The starting design was a 63-residue minibinder whose three helices lay against a mostly helical face of bifunctional protein PyrR 2 from Lactiplantibacillus plantarum.

Target sequence: MQKEVVDSMAMKRALTRITYEIIEQNKGIKNVVLVGVKTRGVYIAQRIAAQLQQLEGTAIPVGELDITAFRDDQPLDQARLSTDYQLTFSVADKRVILVDDVLFTGRTIRAALDALMGGGRPQSIALAVLVDRGHRELPIRADFIGRNIPTARQERIKVTVNEIDGHDGIEIIN

Starting design: MNLDQFTPSERRLLKIAIEAAEQGEAEELLRPDDAEDEEFFAQLRAILARYRRLFGIDGWDLR

A model of the two together, with the target as the first chain:
Amino acid sequence: MQKEVVDSMAMKRALTRITYEIIEQNKGIKNVVLVGVKTRGVYIAQRIAAQLQQLEGTAIPVGELDITAFRDDQPLDQARLSTDYQLTFSVADKRVILVDDVLFTGRTIRAALDALMGGGRPQSIALAVLVDRGHRELPIRADFIGRNIPTARQERIKVTVNEIDGHDGIEIIN
Amino acid sequence: MNLDQFTPSERRLLKIAIEAAEQGEAEELLRPDDAEDEEFFAQLRAILARYRRLFGIDGWDLR
């Protein structure tokens, strides 16, 4: 069973508000970089970066992270220990905004933080998510939240983005 | 256009509103039905109304 809870325009409103909040909380975009968690976090980060550039006049670096090697539900992987730094820019002294589509247990975000460790010491790391669905298992909160959509643990949240899915939206799937 | 009467934050809000109008999205974008967005878009509507009153604009900038 599928139920759309956020349509395309509502998603745009949420991202527009998040973009403004980022500028206001950081008092501009100096030293700000965005890092999207693959796959949909990357497209969301790119949209936010485009709006930041429109509003502030300066391009924002956007990086991509694959967190597979850093997951905590697998044995320590030799590939994880030898994984190259994934971003094309240093995060040293940057204000990093980590971007993902859904915050669930926090374990994806913990893995993303591990994946960032090879890039130097950021000035700060903040978290932006399009959806907070609850059920945190770690002390990890988002600093910027598009929508709070409480769900039962067995339900699924599906975020679609036009870039790869052909349409924007957020659905609850039983 | 003389925007010195607006704070930097107000100019950002105004820029968002003008861009939405230029893309034909102002009515949908500026009227949220979601609590998370209500306060933000109310600020946006207020600053746009102030801009229109101040410069006597009838929709020239809101196409």
């Amino acid at each position: 069973m599928q139920k759309e809870v956020v349509d395309s325009m509502a998603m745009k409103r949420a991202l527009t508000r998040i973009t403004y909040e980022i500028i206001e909380q950081n008092k501009g975009i100096k030293n700000v970089v965005l890092v999207g968690v693959k796959t949909r976090g990357v497209y969301i980060a790119q949209r936010i970066a485009a709006q930041l550039q429109q509003l502030e006049g300066t391009a924002i670096p956007v990086g991509e992270l694959d967190i597979t090697a850093f997951r905590d539900d697998q044995p320590l992987d030799q590939a994880r220990l030898s994984t190259d730094y994934q971003l094309t820019f240093s995060v040293a002294d940057k204000r990093v905004i980590l971007v993902d589509d859904v915050l669930f247990t926090g374990r994806t975000i913990r893995a993303a933080l591990d994946a960032l460790m090879g890039g130097g010491r950021p000035q700060s790391i903040a978290l932006a998510v399009l959806v907070d669905r609850g059920h945190r298992e770690l002390p990890i909160r988002a600093d910027f939240i598009g929508r709070n959509i409480p769900t039962a643990r067995q339900e699924r949240i599906k975020v679609t983005v036009n870039e790869i899915d052909g349409h924007d939206g957020i659905e609850i799937i039983n | 256009m003389n925007l010195d009467q607006f704070t930097p934050s107000e100019r950002r809000l105004l820029k968002i509103a003008i861009e939405a109008a230029e893309q034909g999205e102002a009515e949908e974008l500026l009227r949220p039905d979601d609590a998370e967005d209500e306060e933000f878009f109310a600020q946006l509507r207020a600053i746009l109304a102030r801009y229109r009153r101040l410069f006597g604009i009838d929709g020239w900038d809101l196409r």

All structures and outcomes described here were computed predictions, and none was tested by experiment.

From the binder's first helix, R12, L13 and I16 gathered around target Y20, with R12 also forming salt bridges to target E24 and E56. The second helix covered target M9, K12 and R13. The following loop and third helix presented acidic side chains to target R13, R17 and R147, and set the rings of F40 and F41 against the helix bearing target T16. Each mutant was made from, and compared with, the best design so far, called the reference.

The first mutant, D37T, replaced a third-helix aspartate that touched target R13 and formed a salt bridge with target R17. The prediction was worse binding. Threonine still touched target R17, but the salt bridge was gone, which suggested that the negative charge had been useful there.

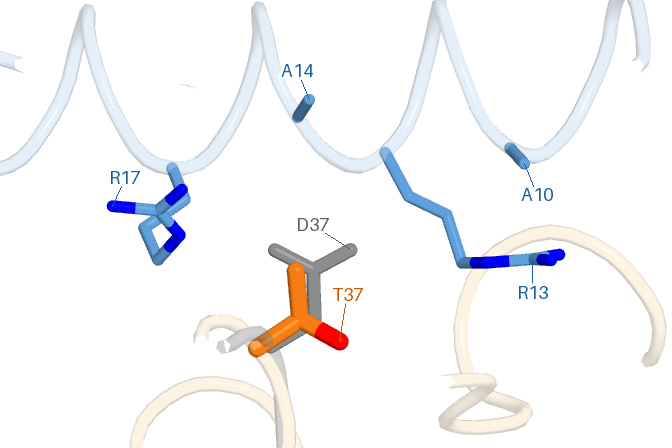
D37T beside target R13 and R17, with the old side chain gray, the new one orange and target residues blue. Only one of the repeated predictions is pictured each time, with dashes for its possible hydrogen bonds; only those that persist from model to model count as bonds in the text.

E28V was next paired with F40W. E28 had touched target M9 and made a backbone hydrogen bond to target R13, while F40 lay against target T16, R17 and Y20. The result read as a large loss in predicted affinity. The mutant could not be placed reliably on the target, so no contacts were available to explain the loss.

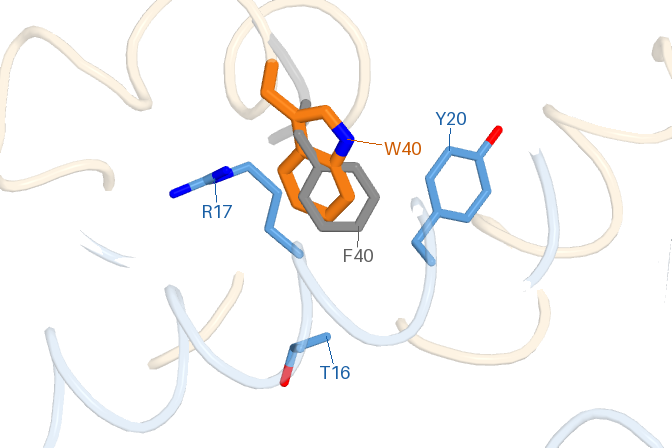
F40W with target T16, R17 and Y20.

Another mutant combined E28V, beside target M9 and R13, with D34W, which replaced a loop aspartate salt-bridged to target R147. With these changes in place, the target was predicted to be engaged far less well than by the reference. No dependable binding arrangement emerged. Removing acids near arginines was a plausible cause, although neither change was tested alone.

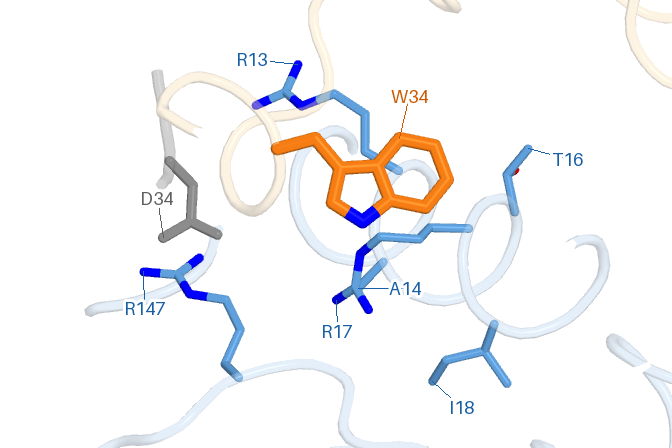
D34W, overlaid on the reference pose, near target R13, R17 and R147.

F40Q and Q43F together moved an aromatic ring along the third helix. F40 had contacted target T16, R17 and Y20, whereas Q43 only grazed that tyrosine. For this pair, predicted binding was much lower. The binder's position became uncertain, perhaps because a ring one turn away could not stand in for the original.

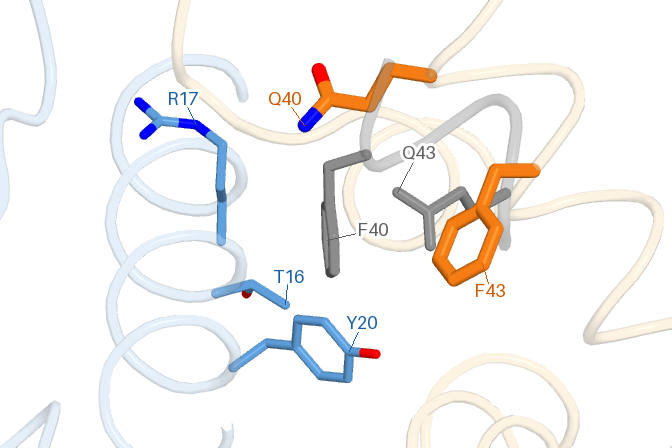
F40Q and Q43F, overlaid on the reference pose, with target T16, R17 and Y20.

I16V and F41R altered two hydrophobic contacts, those of I16 with target T16, Y20 and L55 and of F41 with target R13 and T16. The computed verdict was far worse. Without a trustworthy model of the complex, the reason could only be inferred: valine offered less packing surface, and the new arginine may have been repelled by target R13.

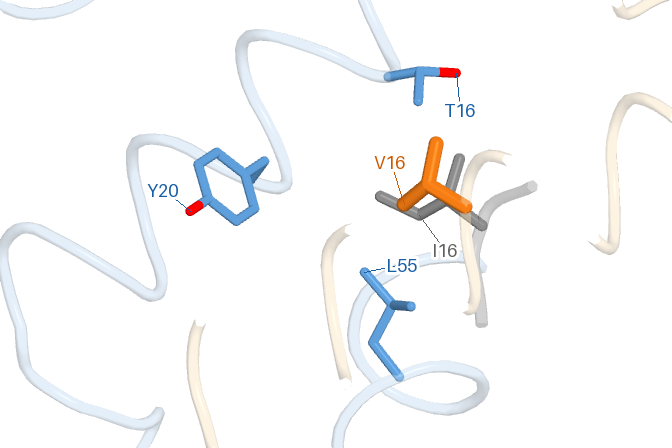
I16V among target T16, Y20 and L55.

I16Y put a larger residue at the same site among target T16, Y20 and L55, while S9M replaced a serine hydrogen-bonded to target E24. The prediction pointed to a large loss in affinity. Again the placement was unresolved. Tyrosine may have crowded the site, and methionine lacked the serine's hydroxyl, but the two effects could not be separated.

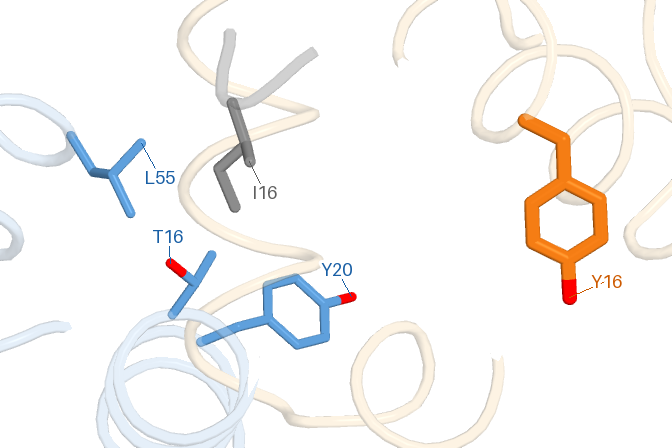
I16Y, overlaid on the reference pose, with target T16, Y20 and L55.

D37E added one methylene group to the acid that touched target R13 and paired with target R17. With glutamate in place, the target was predicted to be engaged better, and this mutant became the reference. E37 kept the salt bridge and lay against both arginines, although neighboring E36 gave up hydrogen bonds to target R17 and the backbone of target N148. Considered alongside D37T, the result suggested that this position benefited from both charge and reach.

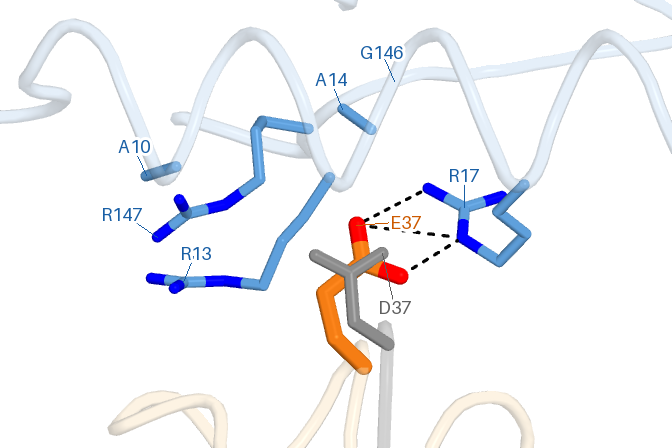
D37E with target R13, R17 and R147.

R12A and E36Q were then introduced together. R12 had rested against target Y20 and I23 and paired with target E24 and E56, while E36 formed a salt bridge with target R147. For this mutant, computed binding was much lower. A12 reached only target I23, Q36 leaned on target R17, and binder S9 lost its hydrogen bond to target E24. Losing charge pairs in separate parts of the interface was the likely cause.

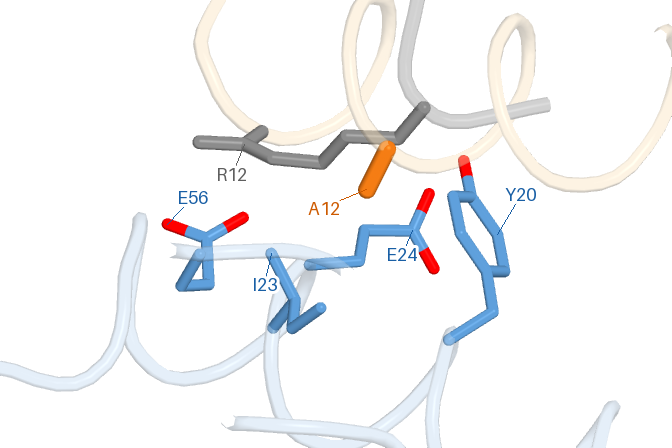
R12A with target Y20, I23, E24 and E56.

P32A changed only the loop proline that rested against target R13. The prediction was far worse binding. Alanine made no lasting contact with the target. Because proline restricts the backbone, it may also have held the loop in a shape suited to the target's arginines.

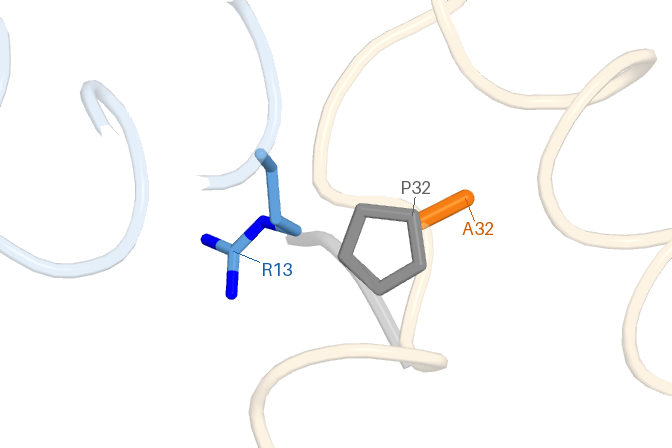
P32A beside target R13.

E28V, at the contact with target M9 and R13, was next combined with F40I, which replaced the ring now lying against target R17 and Y20. This read as a large loss in modelled affinity, and no reliable complex was obtained. Tryptophan, glutamine and isoleucine had all fared poorly at position 40, hinting at a preference for phenylalanine, but each had come with a second change.

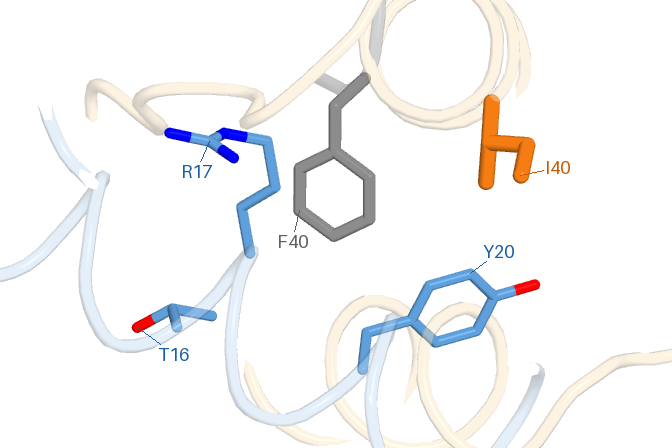
F40I, overlaid on the reference pose, with target T16, R17 and Y20.

P32E and D33Q changed adjacent loop residues that met target R13, the proline by packing and the aspartate through a salt bridge. With both in place, predicted engagement was far poorer than for the reference. E32 found no stable partner, Q33 made a hydrogen bond in place of the salt bridge, and binder R31 came close to the like-charged target R13. Binder E28 gained a salt bridge to that arginine, but it and L29 left target M9. Moving the acid along the loop at the expense of proline apparently disturbed the surrounding fit.

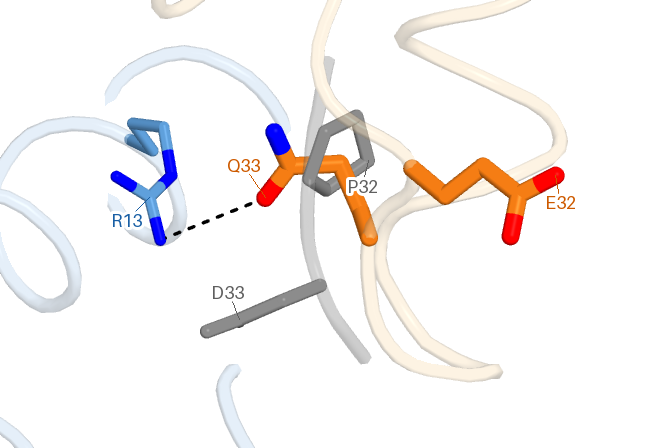
P32E and D33Q near target R13, with the reference binder overlaid on the mutant's pose.

L29M and F41Y came next. L29 had touched target M9, K12 and R13, and F41 lay against that same arginine. For this pair, predicted binding was higher, and both changes joined E37 in the reference. M29 kept the leucine's contacts and also reached target T16, while Y41 kept its packing and added a hydrogen bond to the backbone of target R13. Either the longer, flexible chain or the added hydroxyl could have accounted for the gain, as could both.

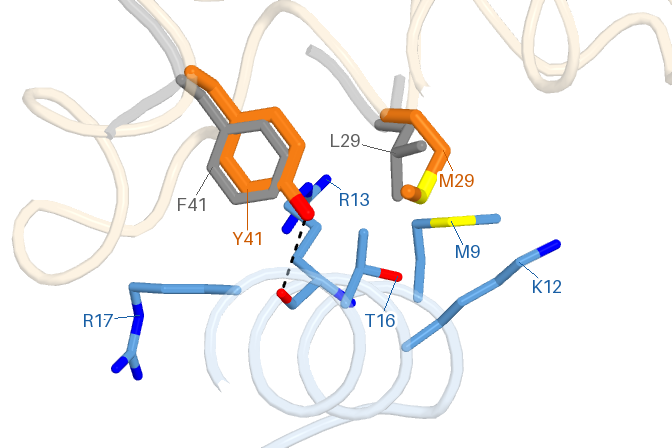
L29M and F41Y with target M9, K12, R13 and T16.

E36R reversed the charge of a glutamate that lay against target R147 and formed a salt bridge with it. The computed verdict was far worse. R36 instead touched target I145 and R17, bringing like charges together, and binder D33 and D34 lost their salt bridges to target R13. A positive side chain appeared ill suited to this arginine-rich patch.

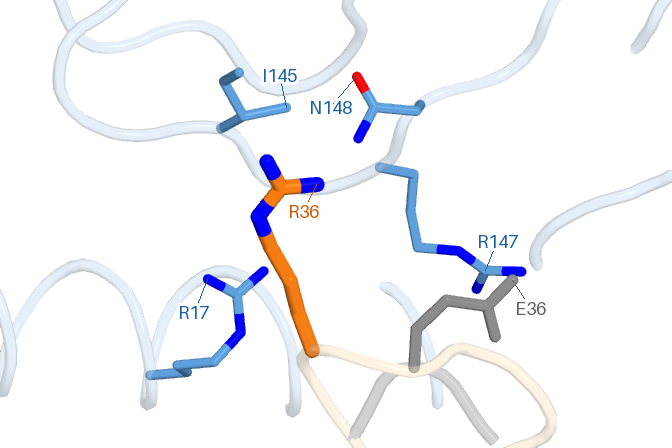
E36R with target R17, I145 and R147.

E37D shortened the glutamate lying against target R13 and R17, and R45E changed a residue with no persistent target contact. The prediction indicated a loss in affinity. D37 retained the salt bridge to target R17 but no longer packed against it, and binder M29 lost touch with target T16. The shorter reach was the likelier cause, given the earlier result for D37E alone.

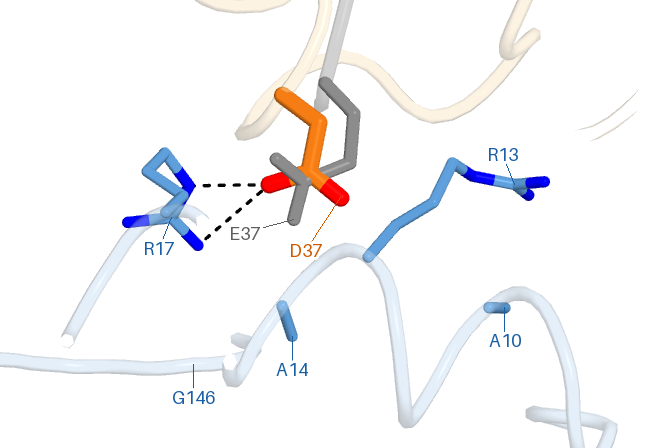
E37D with target R13, A14 and R17.

E19Q and E25W removed acids from the first and second helices. E19 had touched and hydrogen-bonded to target Q54, and E25 had formed a salt bridge with target K12. With these changes, the target was expected to be engaged far less well. The model gave no clear placement, leaving the lost charge pair and the bulk of tryptophan as untested explanations.

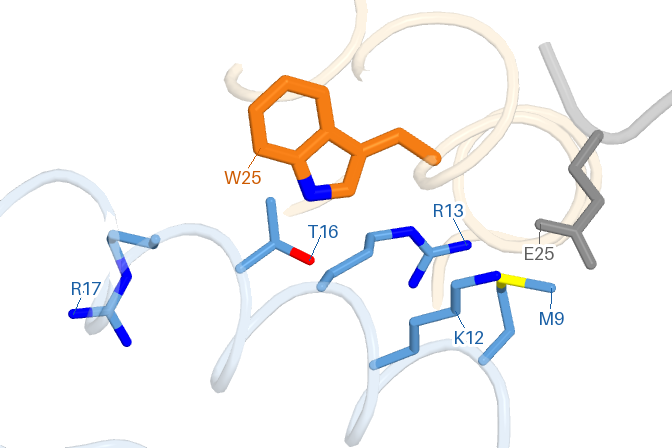
E25W, overlaid on the reference pose, near target M9, K12 and R13.

P32A and E36R were then combined, replacing the proline against target R13 and the glutamate paired with target R147. For the combination, predicted binding was much lower. A32 had no steady partner, R36 sat near the positive charge of target R17, and binder D34 lost its salt bridge to target R13. A new bridge from binder D33 to target R147 evidently did not offset two changes that had each been unfavorable alone.

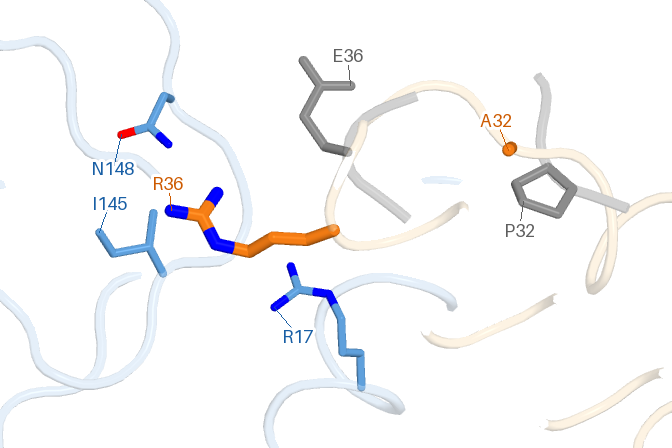
P32A and E36R with target R17, I145 and N148, the reference binder overlaid on the mutant's pose.

E37D, at the contact with target R13 and R17, was also tried with I47V, at a position without sustained target contact. The prediction was worse binding. D37 kept its salt bridge but lost its packing against both arginines, and binder P32 lost contact with target R13. This again suggested a preference for the longer acid, although a contribution from V47 could not be excluded.

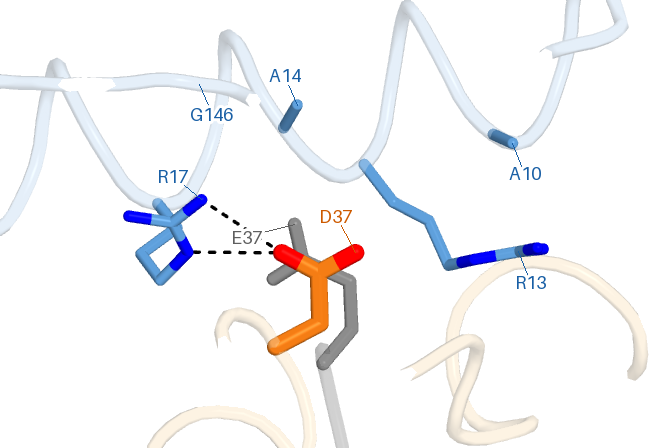
E37D near target A10, R13 and R17.

D34K and Y41S reversed a charge in the loop and removed a ring from the third helix. D34 had formed salt bridges with target R13 and R147, while Y41 lay against target R13 and hydrogen-bonded to its backbone. The result read as a large loss in predicted affinity. The mutant had no well-defined position on the target. Lysine may have been repelled by the two arginines, and serine was probably too short to reproduce the tyrosine's contacts, but neither change was tested alone.

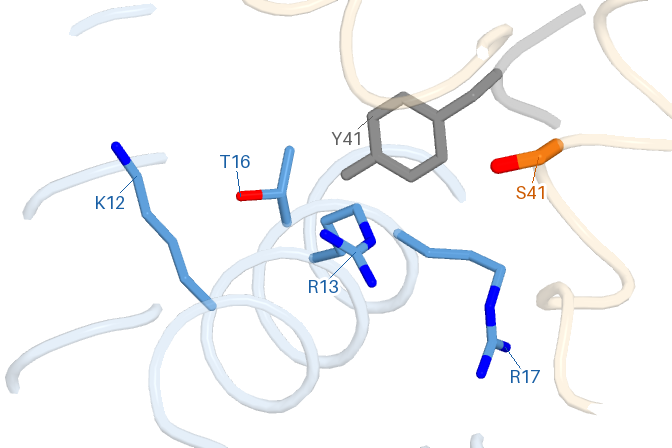
Y41S with target K12, R13, T16 and R17.

A35P and L44A changed two third-helix residues, neither of which consistently touched the target. With these in place, the target was predicted to be engaged better than by the reference, and both changes were kept. The new residues made no lasting target contact either, so the contacts did not explain the gain. Proline is often accommodated at the start of a helix and might have steadied the neighboring acids, but its effect was not separated from that of L44A.

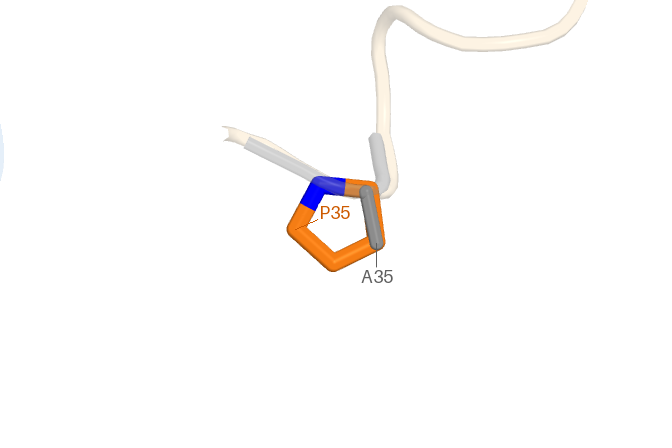
A35P, with no target residue close enough to be drawn.

That mutant was the best design overall. It carried L29M, A35P, D37E, F41Y and L44A, had a confidently modelled interface, and was predicted to bind far better than the starting design.

Final design: MNLDQFTPSERRLLKIAIEAAEQGEAEEMLRPDDPEEEEFYAQARAILARYRRLFGIDGWDLR

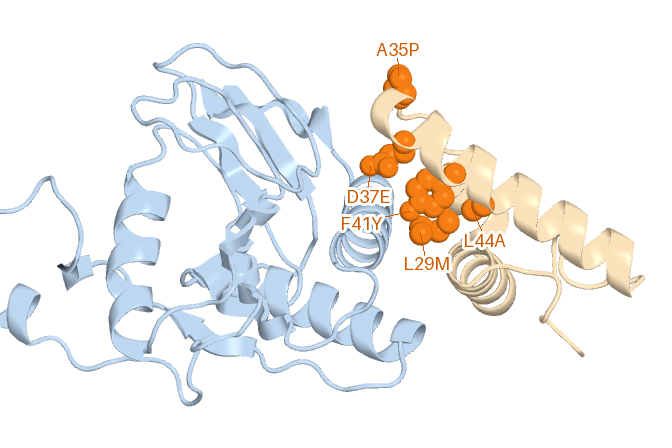
The final complex, with the target pale blue, the binder pale orange and side chains that differ from the start as orange spheres.

Taken together, the predictions favored a binder that met target R13, R17 and R147 with acids at positions 33, 34, 36 and 37. Single changes gave the clearest evidence, supporting glutamate over aspartate or threonine at 37, glutamate over arginine at 36, and proline over alanine at 32. Beside this charged patch, the favored designs placed hydrophobic side chains along the target helix: L13, I16 and F40 around target Y20, and a flexible M29 spanning target M9 to T16. Y41 supplied both a ring and a hydrogen bond to the target backbone. Complementary charges completed the interface, with binder R12 facing target E24 and E56, and binder E25 facing target K12. These further preferences rested on modelled contacts and paired changes and were less certain, as were the separate roles of P35 and A44.

The predictions disfavored placing positive charge near the target's arginines, shortening E37 and removing the loop proline. They also went against every pair of changes that replaced I16, E28 or F40, or gave up the salt bridges of R12, E25, D33 or D34. At the interface itself, they favored modest changes that preserved a side chain's charge or packing and extended its reach.